An exposed protein edge that mixes charged and nonpolar side chains poses a chemical problem for a binder, since every polar group it covers must give up water and find some compensation. The site considered here, on a phage tail assembly protein from an unclassified member of the Caudoviricetes, was such a surface, formed by acid-rich strands beside hydrophobic helical residues. A nanobody approached it through CDR2 and CDR3. All structures and binding outcomes described here were computed, not measured.

Target sequence: MSDLVIELKKPYIFEGEEFKVIDLSGLENLTGVDLIAAKKQFTQGGNFSAVLSVDPEYCAILAAKVLKQPDEFITYMPAHLYTKVTSRVTGFLNGGDE

Starting nanobody: QVQLVESGGGSVQAGGSLRLSCAASGKPLSSLNLGWFRQAPGKEREGVAALYGRKGLPYYADSVKGRFTVSLDNAKNTVYLQMNSLKPEDTALYYCAASSSGLLVLSSPRRYDYWGQGTQVTVSA

The two are predicted to dock like this:
Amino acid sequence: MSDLVIELKKPYIFEGEEFKVIDLSGLENLTGVDLIAAKKQFTQGGNFSAVLSVDPEYCAILAAKVLKQPDEFITYMPAHLYTKVTSRVTGFLNGGDE
Amino acid sequence: QVQLVESGGGSVQAGGSLRLSCAASGKPLSSLNLGWFRQAPGKEREGVAALYGRKGLPYYADSVKGRFTVSLDNAKNTVYLQMNSLKPEDTALYYCAASSSGLLVLSSPRRYDYWGQGTQVTVSA
Repeated sequence: MSDLVIELKKPYIFEGEEFKVIDLSGLENLTGVDLIAAKKQFTQGGNFSAVLSVDPEYCAILAAKVLKQPDEFITYMPAHLYTKVTSRVTGFLNGGDE
Repeated sequence: QVQLVESGGGSVQAGGSLRLSCAASGKPLSSLNLGWFRQAPGKEREGVAALYGRKGLPYYADSVKGRFTVSLDNAKNTVYLQMNSLKPEDTALYYCAASSSGLLVLSSPRRYDYWGQGTQVTVSA
């Protein structure tokens, strides 16, 4: 089970703000309605995935929703942070037992 | 709603110490992002220290690192700012702030939803 609190050794700078913690614990509050809305957004971008929960772009949409940030907050991350964030969402969606 | 009340401000000579307190009601501080901000006359409000309450993770502005310590007393639902080796440039109105956001930002007052009234700290040369 992945920890949903990400502490940033090197702060992430987005639109002039310096972020030191990204806490994805709000994922615990998502409902099927939220997942369906994210799927709509994902498909409107022309995207397709056989398994949405492992698609980083779908997971990025959910992460942005949970953090109440624009999609660019996630997609402009350095690659290692983007991968870490989207992987944590995948782990949450597929982890099930918690 | 969260209400925040600061206390512990006052006047002190340079090199001295003060401890600020921020008592909260409405929500456990351990579920919130907590910030200490300060504003000197004619200047913008600046972040001094922050605490990610859920994990107890502290962060400090460079200007106060090693001199200021933030801590949380869950039993009293109170966050503290211990200020040591105070300098005249630390003179300001100090505010406690809180946010339920999952993002900790030290430098941006706009990210904090709840604010105290402020407590004055004055450091004499």

Residues are numbered sequentially along each chain, without an antibody numbering scheme. Every substitution was in the nanobody, and each variant was built on and compared with the best design so far.

The first variant, Y52K, replaced a CDR2 tyrosine that lay against target V5, V21 and D23 and hydrogen bonded to D23. It was predicted to weaken binding greatly and was dropped. No reliable complex emerged; a flexible, charged lysine probably covered the valines poorly.

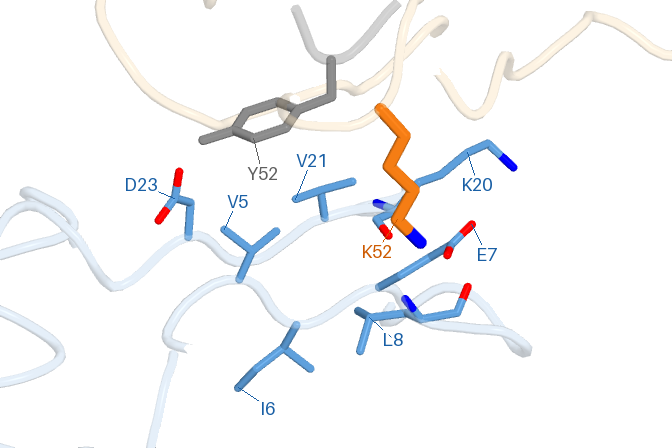
Y52K laid onto the earlier design's pose near target V5, V21 and D23, with the old side chain gray, the new one orange and target residues blue. Here and below, any dashes link polar atoms that lie close in one sampled model; the discussion ignores those that don't recur across predictions.

Y52F removed only the hydroxyl that bonded to target D23. What this did to predicted binding was improve it, and F52 was kept. The ring retained its contacts with V5, V21 and D23, suggesting that nonpolar coverage mattered more than the hydrogen bond.

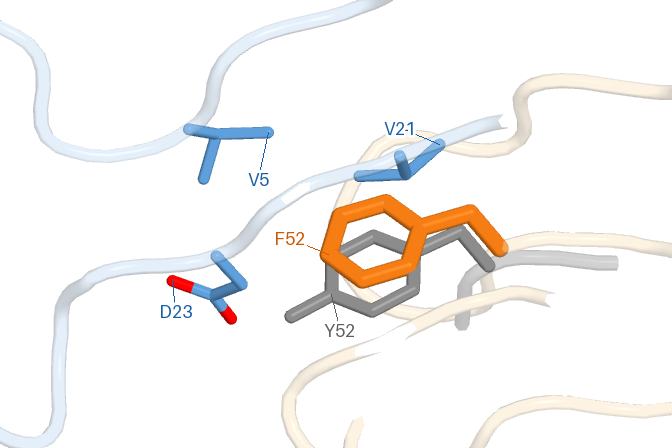
Y52F beside target V5, V21 and D23.

Next, L57R and S108A were examined together. CDR2 L57 had rested against target E7, while CDR3 S108 hydrogen bonded to target E17. Predicted binding was greatly diminished, and neither was retained. Without a dependable model of the complex, the loss could not be traced to either change.

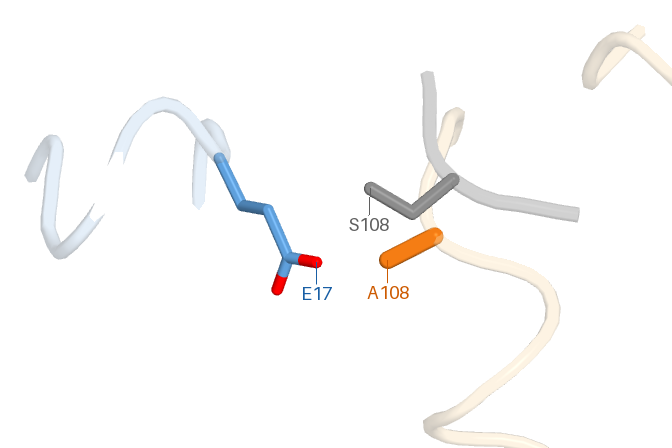
S108A beside target E17.

K55R altered a CDR2 lysine that formed a salt bridge with target D3 and touched V5. Its effect on computed binding was favorable, and it was carried forward. Arginine made the same contacts, so these did not explain the gain, although its broad guanidinium group may have fitted better.

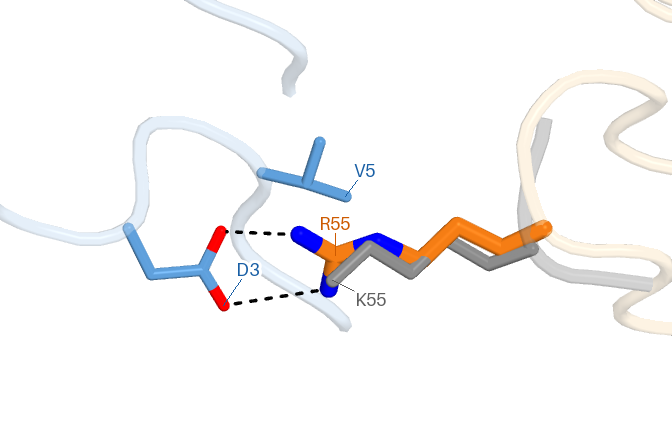
K55R beside target D3 and V5.

R54K and L106V were then evaluated jointly. CDR2 R54 had paired with target D23 and hydrogen bonded to S25, whereas CDR3 L106 only grazed target E18 and K20. The result was a tighter predicted binder, and both were kept. K54 preserved the polar interactions and V106 settled against K20, perhaps because a compact side chain fitted better, though neither change was isolated.

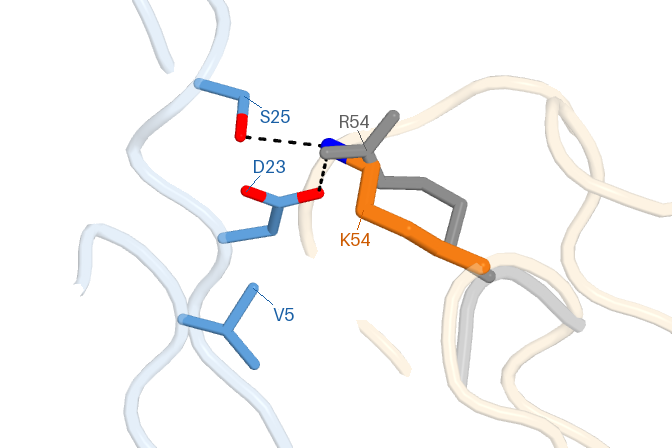
R54K beside target V5, D23 and S25.

The following variant combined G56N, G102P and S107N. Of the original residues, only CDR3 G102 steadily engaged the target, through a backbone hydrogen bond with D23. The combination was predicted to strengthen binding and became the best design so far. P102 kept that bond and added contact with target D23 and L67, while neither asparagine found a steady partner. Proline may also have stiffened the loop, but the gain belonged to the set.

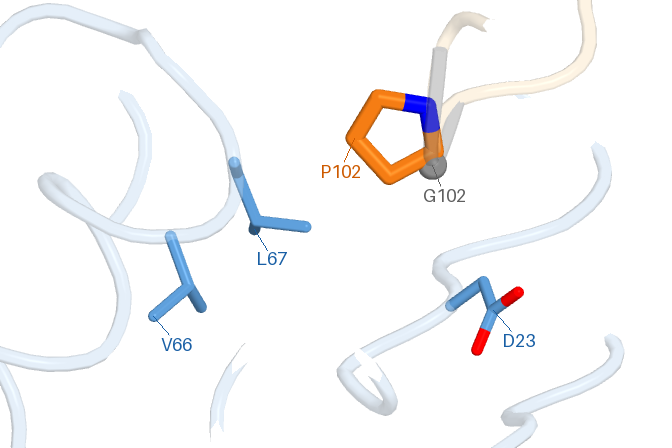
G102P beside target D23, V66 and L67.

P102R exchanged that proline, lying against target D23 and L67, for a long cation. It reduced predicted binding, so proline stayed. Arginine kept the backbone bond, formed a salt bridge with D23, hydrogen bonded to target S25 and touched G26, but left L67. The polar additions apparently did not repay the loss of proline's fit and rigidity.

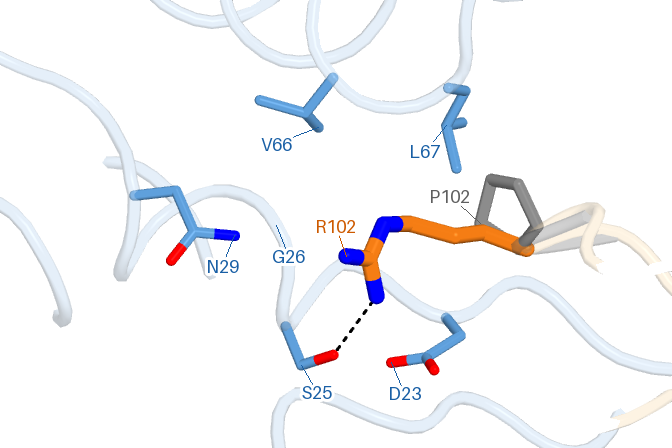
P102R among target D23, S25, G26 and L67.

P102N, L103M and S108K were examined as a group. Besides the contacts of P102 with target D23 and L67 and of S108 with E17, this involved L103, which nestled among target F19, I22, L67, Q69 and F73. Computed binding fell sharply, and the variant was discarded. It could not be placed on the target with confidence, leaving the cause unresolved.

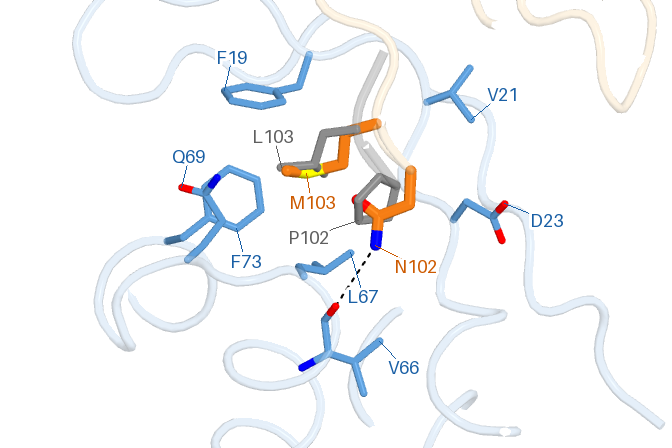
L103M and P102N near target F19, D23, L67, Q69 and F73.

R55Y and V105A changed the arginine that paired with target D3 and touched V5, and a CDR3 valine resting on target F19. The effect on predicted binding was favorable, and both were adopted. Y55 gave up the salt bridge but lay against M1 and V5 and hydrogen bonded to the S2 backbone; A105 still touched F19. Elsewhere, nanobody Y59 gained contact and a hydrogen bond with target E7, V106 gained a backbone bond with target E18, and L104 lost contact with target K20. Either substitution may have let the loops reseat.

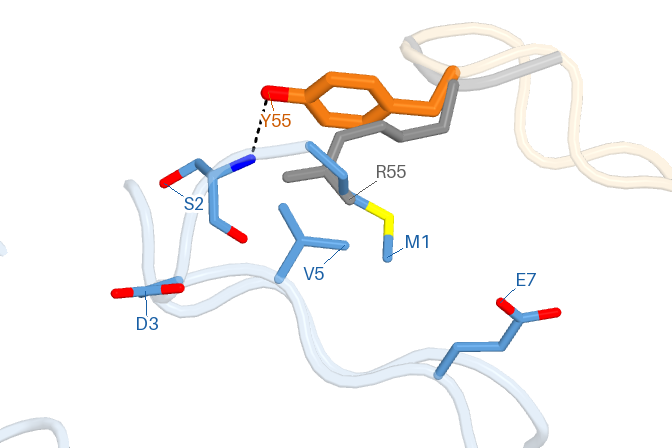
R55Y beside target M1, S2, D3 and V5.

L104I concerned a CDR3 leucine that formed backbone hydrogen bonds with target K20 and V21 and leaned on V21. The isomer gave a far looser predicted binder and was rejected. Its own contacts persisted, but nanobody V106 lost its backbone bond and contact with target E18. Branching next to the backbone may have distorted the pairing of loop and strand.

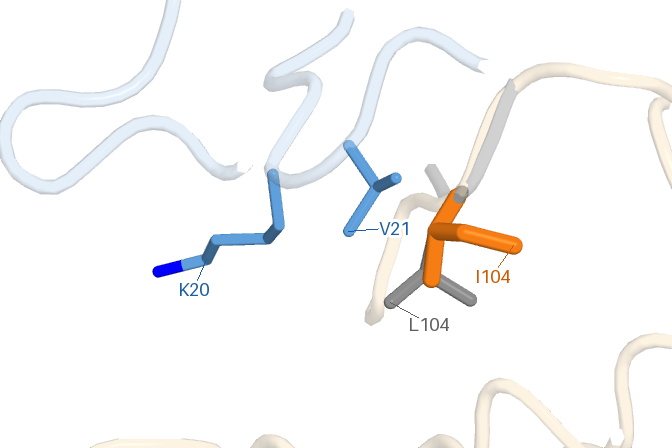
L104I beside target K20 and V21.

V106M lengthened a residue that touched target E18 and K20 and bonded to the E18 backbone. It was predicted to weaken binding, and valine remained. Methionine kept the backbone bond and K20 contact but no longer lay against E18, while nanobody L104 regained K20. As with the earlier leucine, a longer side chain seemed to fit less snugly.

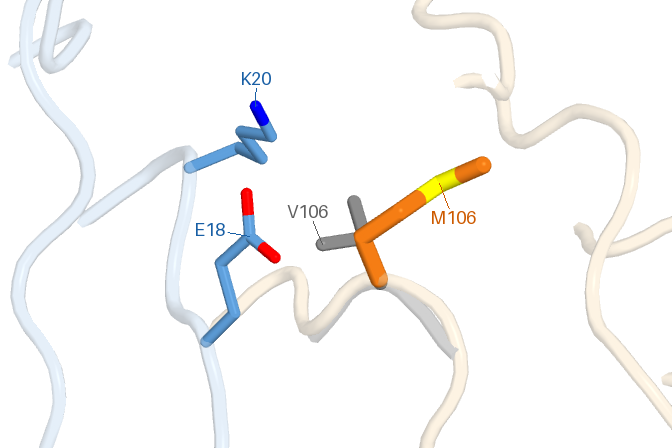
V106M beside target E18 and K20.

P102V put another small nonpolar residue in place of the proline adjoining target D23 and L67. It greatly reduced predicted binding and was set aside. Valine reproduced proline's contacts, although nanobody F52 lost touch with target V5. Contacts alone hardly explained so large a drop, which pointed to proline's control of backbone shape.

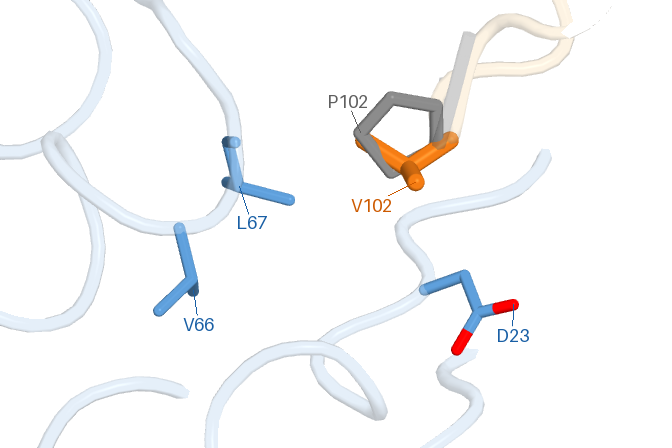
P102V beside target D23, V66 and L67.

L57Q was examined at a leucine that only brushed target M1, E7 and V21. Modelled binding was diminished, and leucine was retained. Glutamine made firmer contact with M1 and E7, but nanobody V106 ceased to rest against target E18. The amide may have been partly desolvated without gaining a hydrogen bond.

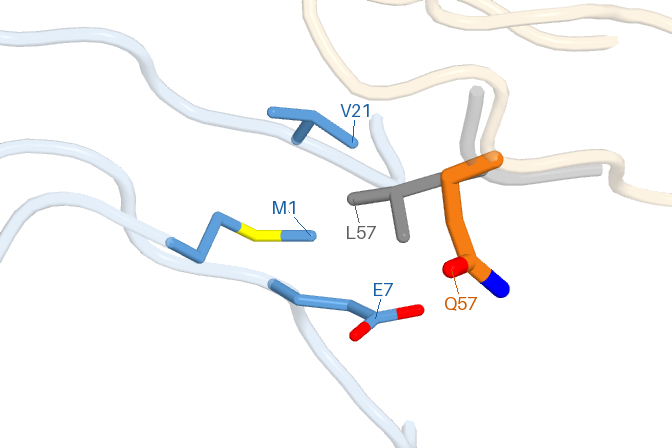
L57Q near target M1, E7 and V21.

R111K shortened a CDR3 arginine that formed a salt bridge with target E17 and lay against E17 and F19. The effect on predicted binding was essentially neutral, and arginine was left in place. Lysine touched both residues without the salt bridge, while nanobody S108 gained a hydrogen bond to the target E18 backbone, possibly offsetting the loss.

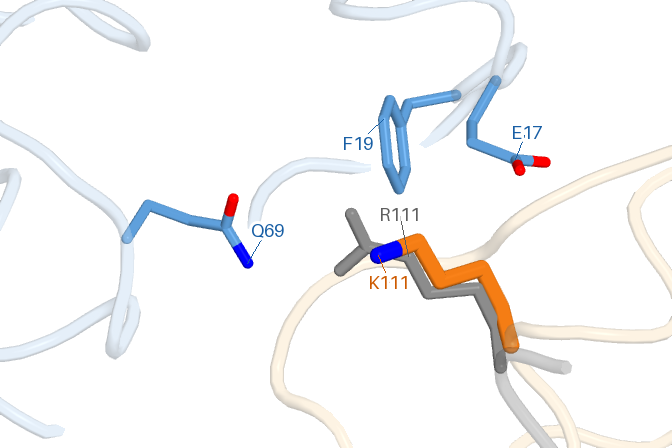
R111K beside target E17, F19 and Q69.

F52I and S108H were evaluated together, replacing the ring over target V5, V21 and D23 and the serine bonded to E17. The result was a much looser predicted binder, which was not pursued. No trustworthy arrangement was obtained; loss of the ring, added bulk beside E17, or both could have been responsible.

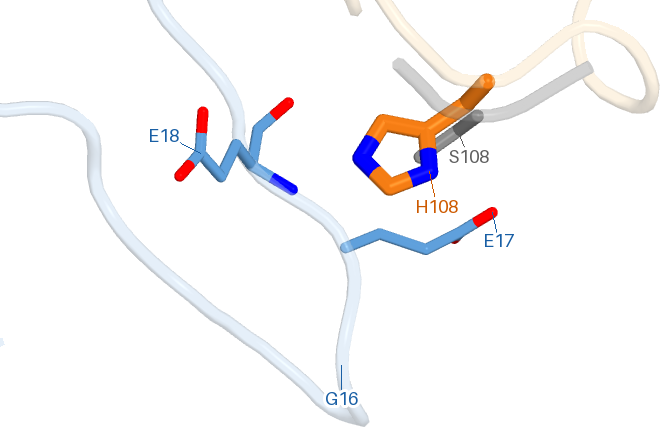
S108H near target G16, E17 and E18.

Y55F and R111F removed the tyrosine hydroxyl at the contact with target M1, S2 and V5, and the charge paired with target E17. The pair was predicted to weaken binding and was not kept. F55 touched M1, S2 and V5 without the hydrogen bond to S2, and F111 touched E17 and F19 without a salt bridge. Either polar loss could have contributed.

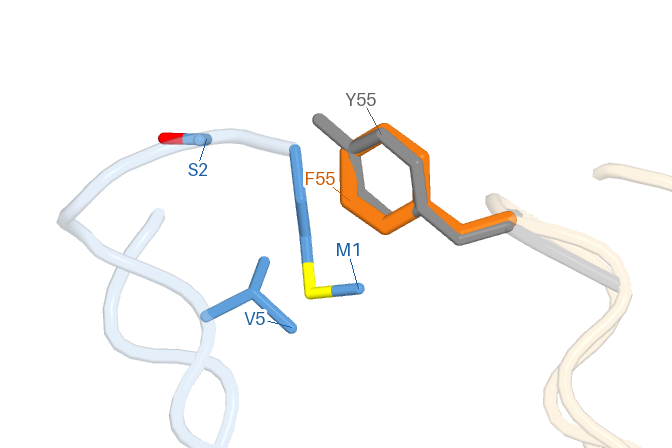
Y55F beside target M1, S2 and V5.

L103I rearranged the side chain seated among target F19, I22, L67, Q69 and F73. It did essentially nothing to predicted binding, and leucine stayed. Isoleucine reached the same residues, suggesting that this patch accepted either branching pattern.

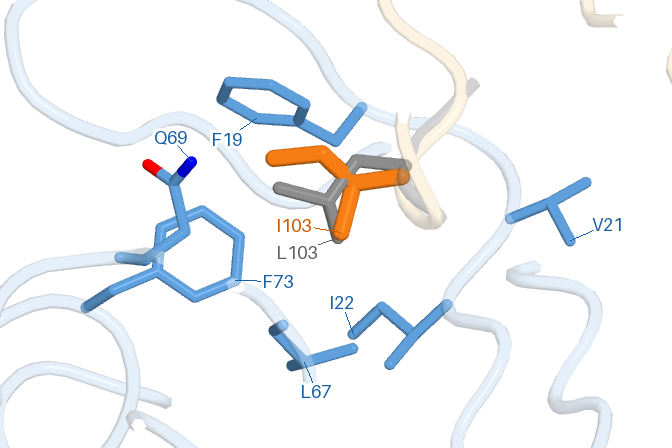
L103I among target F19, I22, L67, Q69 and F73.

The best design overall carried Y52F, R54K, K55Y, G56N, G102P, V105A, L106V and S107N. It had a confidently modelled interface and was predicted to bind far better than the starting nanobody.

Final nanobody: QVQLVESGGGSVQAGGSLRLSCAASGKPLSSLNLGWFRQAPGKEREGVAALFGKYNLPYYADSVKGRFTVSLDNAKNTVYLQMNSLKPEDTALYYCAASSSPLLAVNSPRRYDYWGQGTQVTVSA

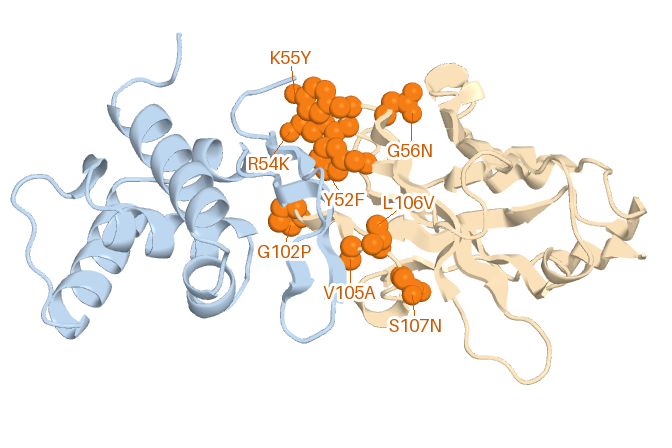
The whole final complex, with the target pale blue, the nanobody pale orange and side chains that differ from the start as orange spheres.

Taken together, the predictions favored a CDR3 that paired its backbone with the target strand from E18 to D23. They preferred proline at nanobody position 102, leucine or isoleucine at 103 in the hydrophobic patch around target F19 and F73, leucine at 104 and compact valine at 106, with alanine sufficing at 105. In CDR2, they favored phenylalanine at 52 over target V5 and V21 and tyrosine at 55 against the target's N-terminus, while Y59 engaged target E7. Nanobody K54 complemented target D23, and S108, R110 and R111 surrounded target E17, with lysine tolerated at 111.

The predictions disfavored lysine at 52, glutamine at 57, arginine or valine at 102, isoleucine at 104 and methionine at 106. Every variant replacing S108 also fared much worse, although each carried other substitutions. On this acidic site, an added salt bridge did not assure tighter predicted binding, and backbone fit and nonpolar coverage appeared to matter more.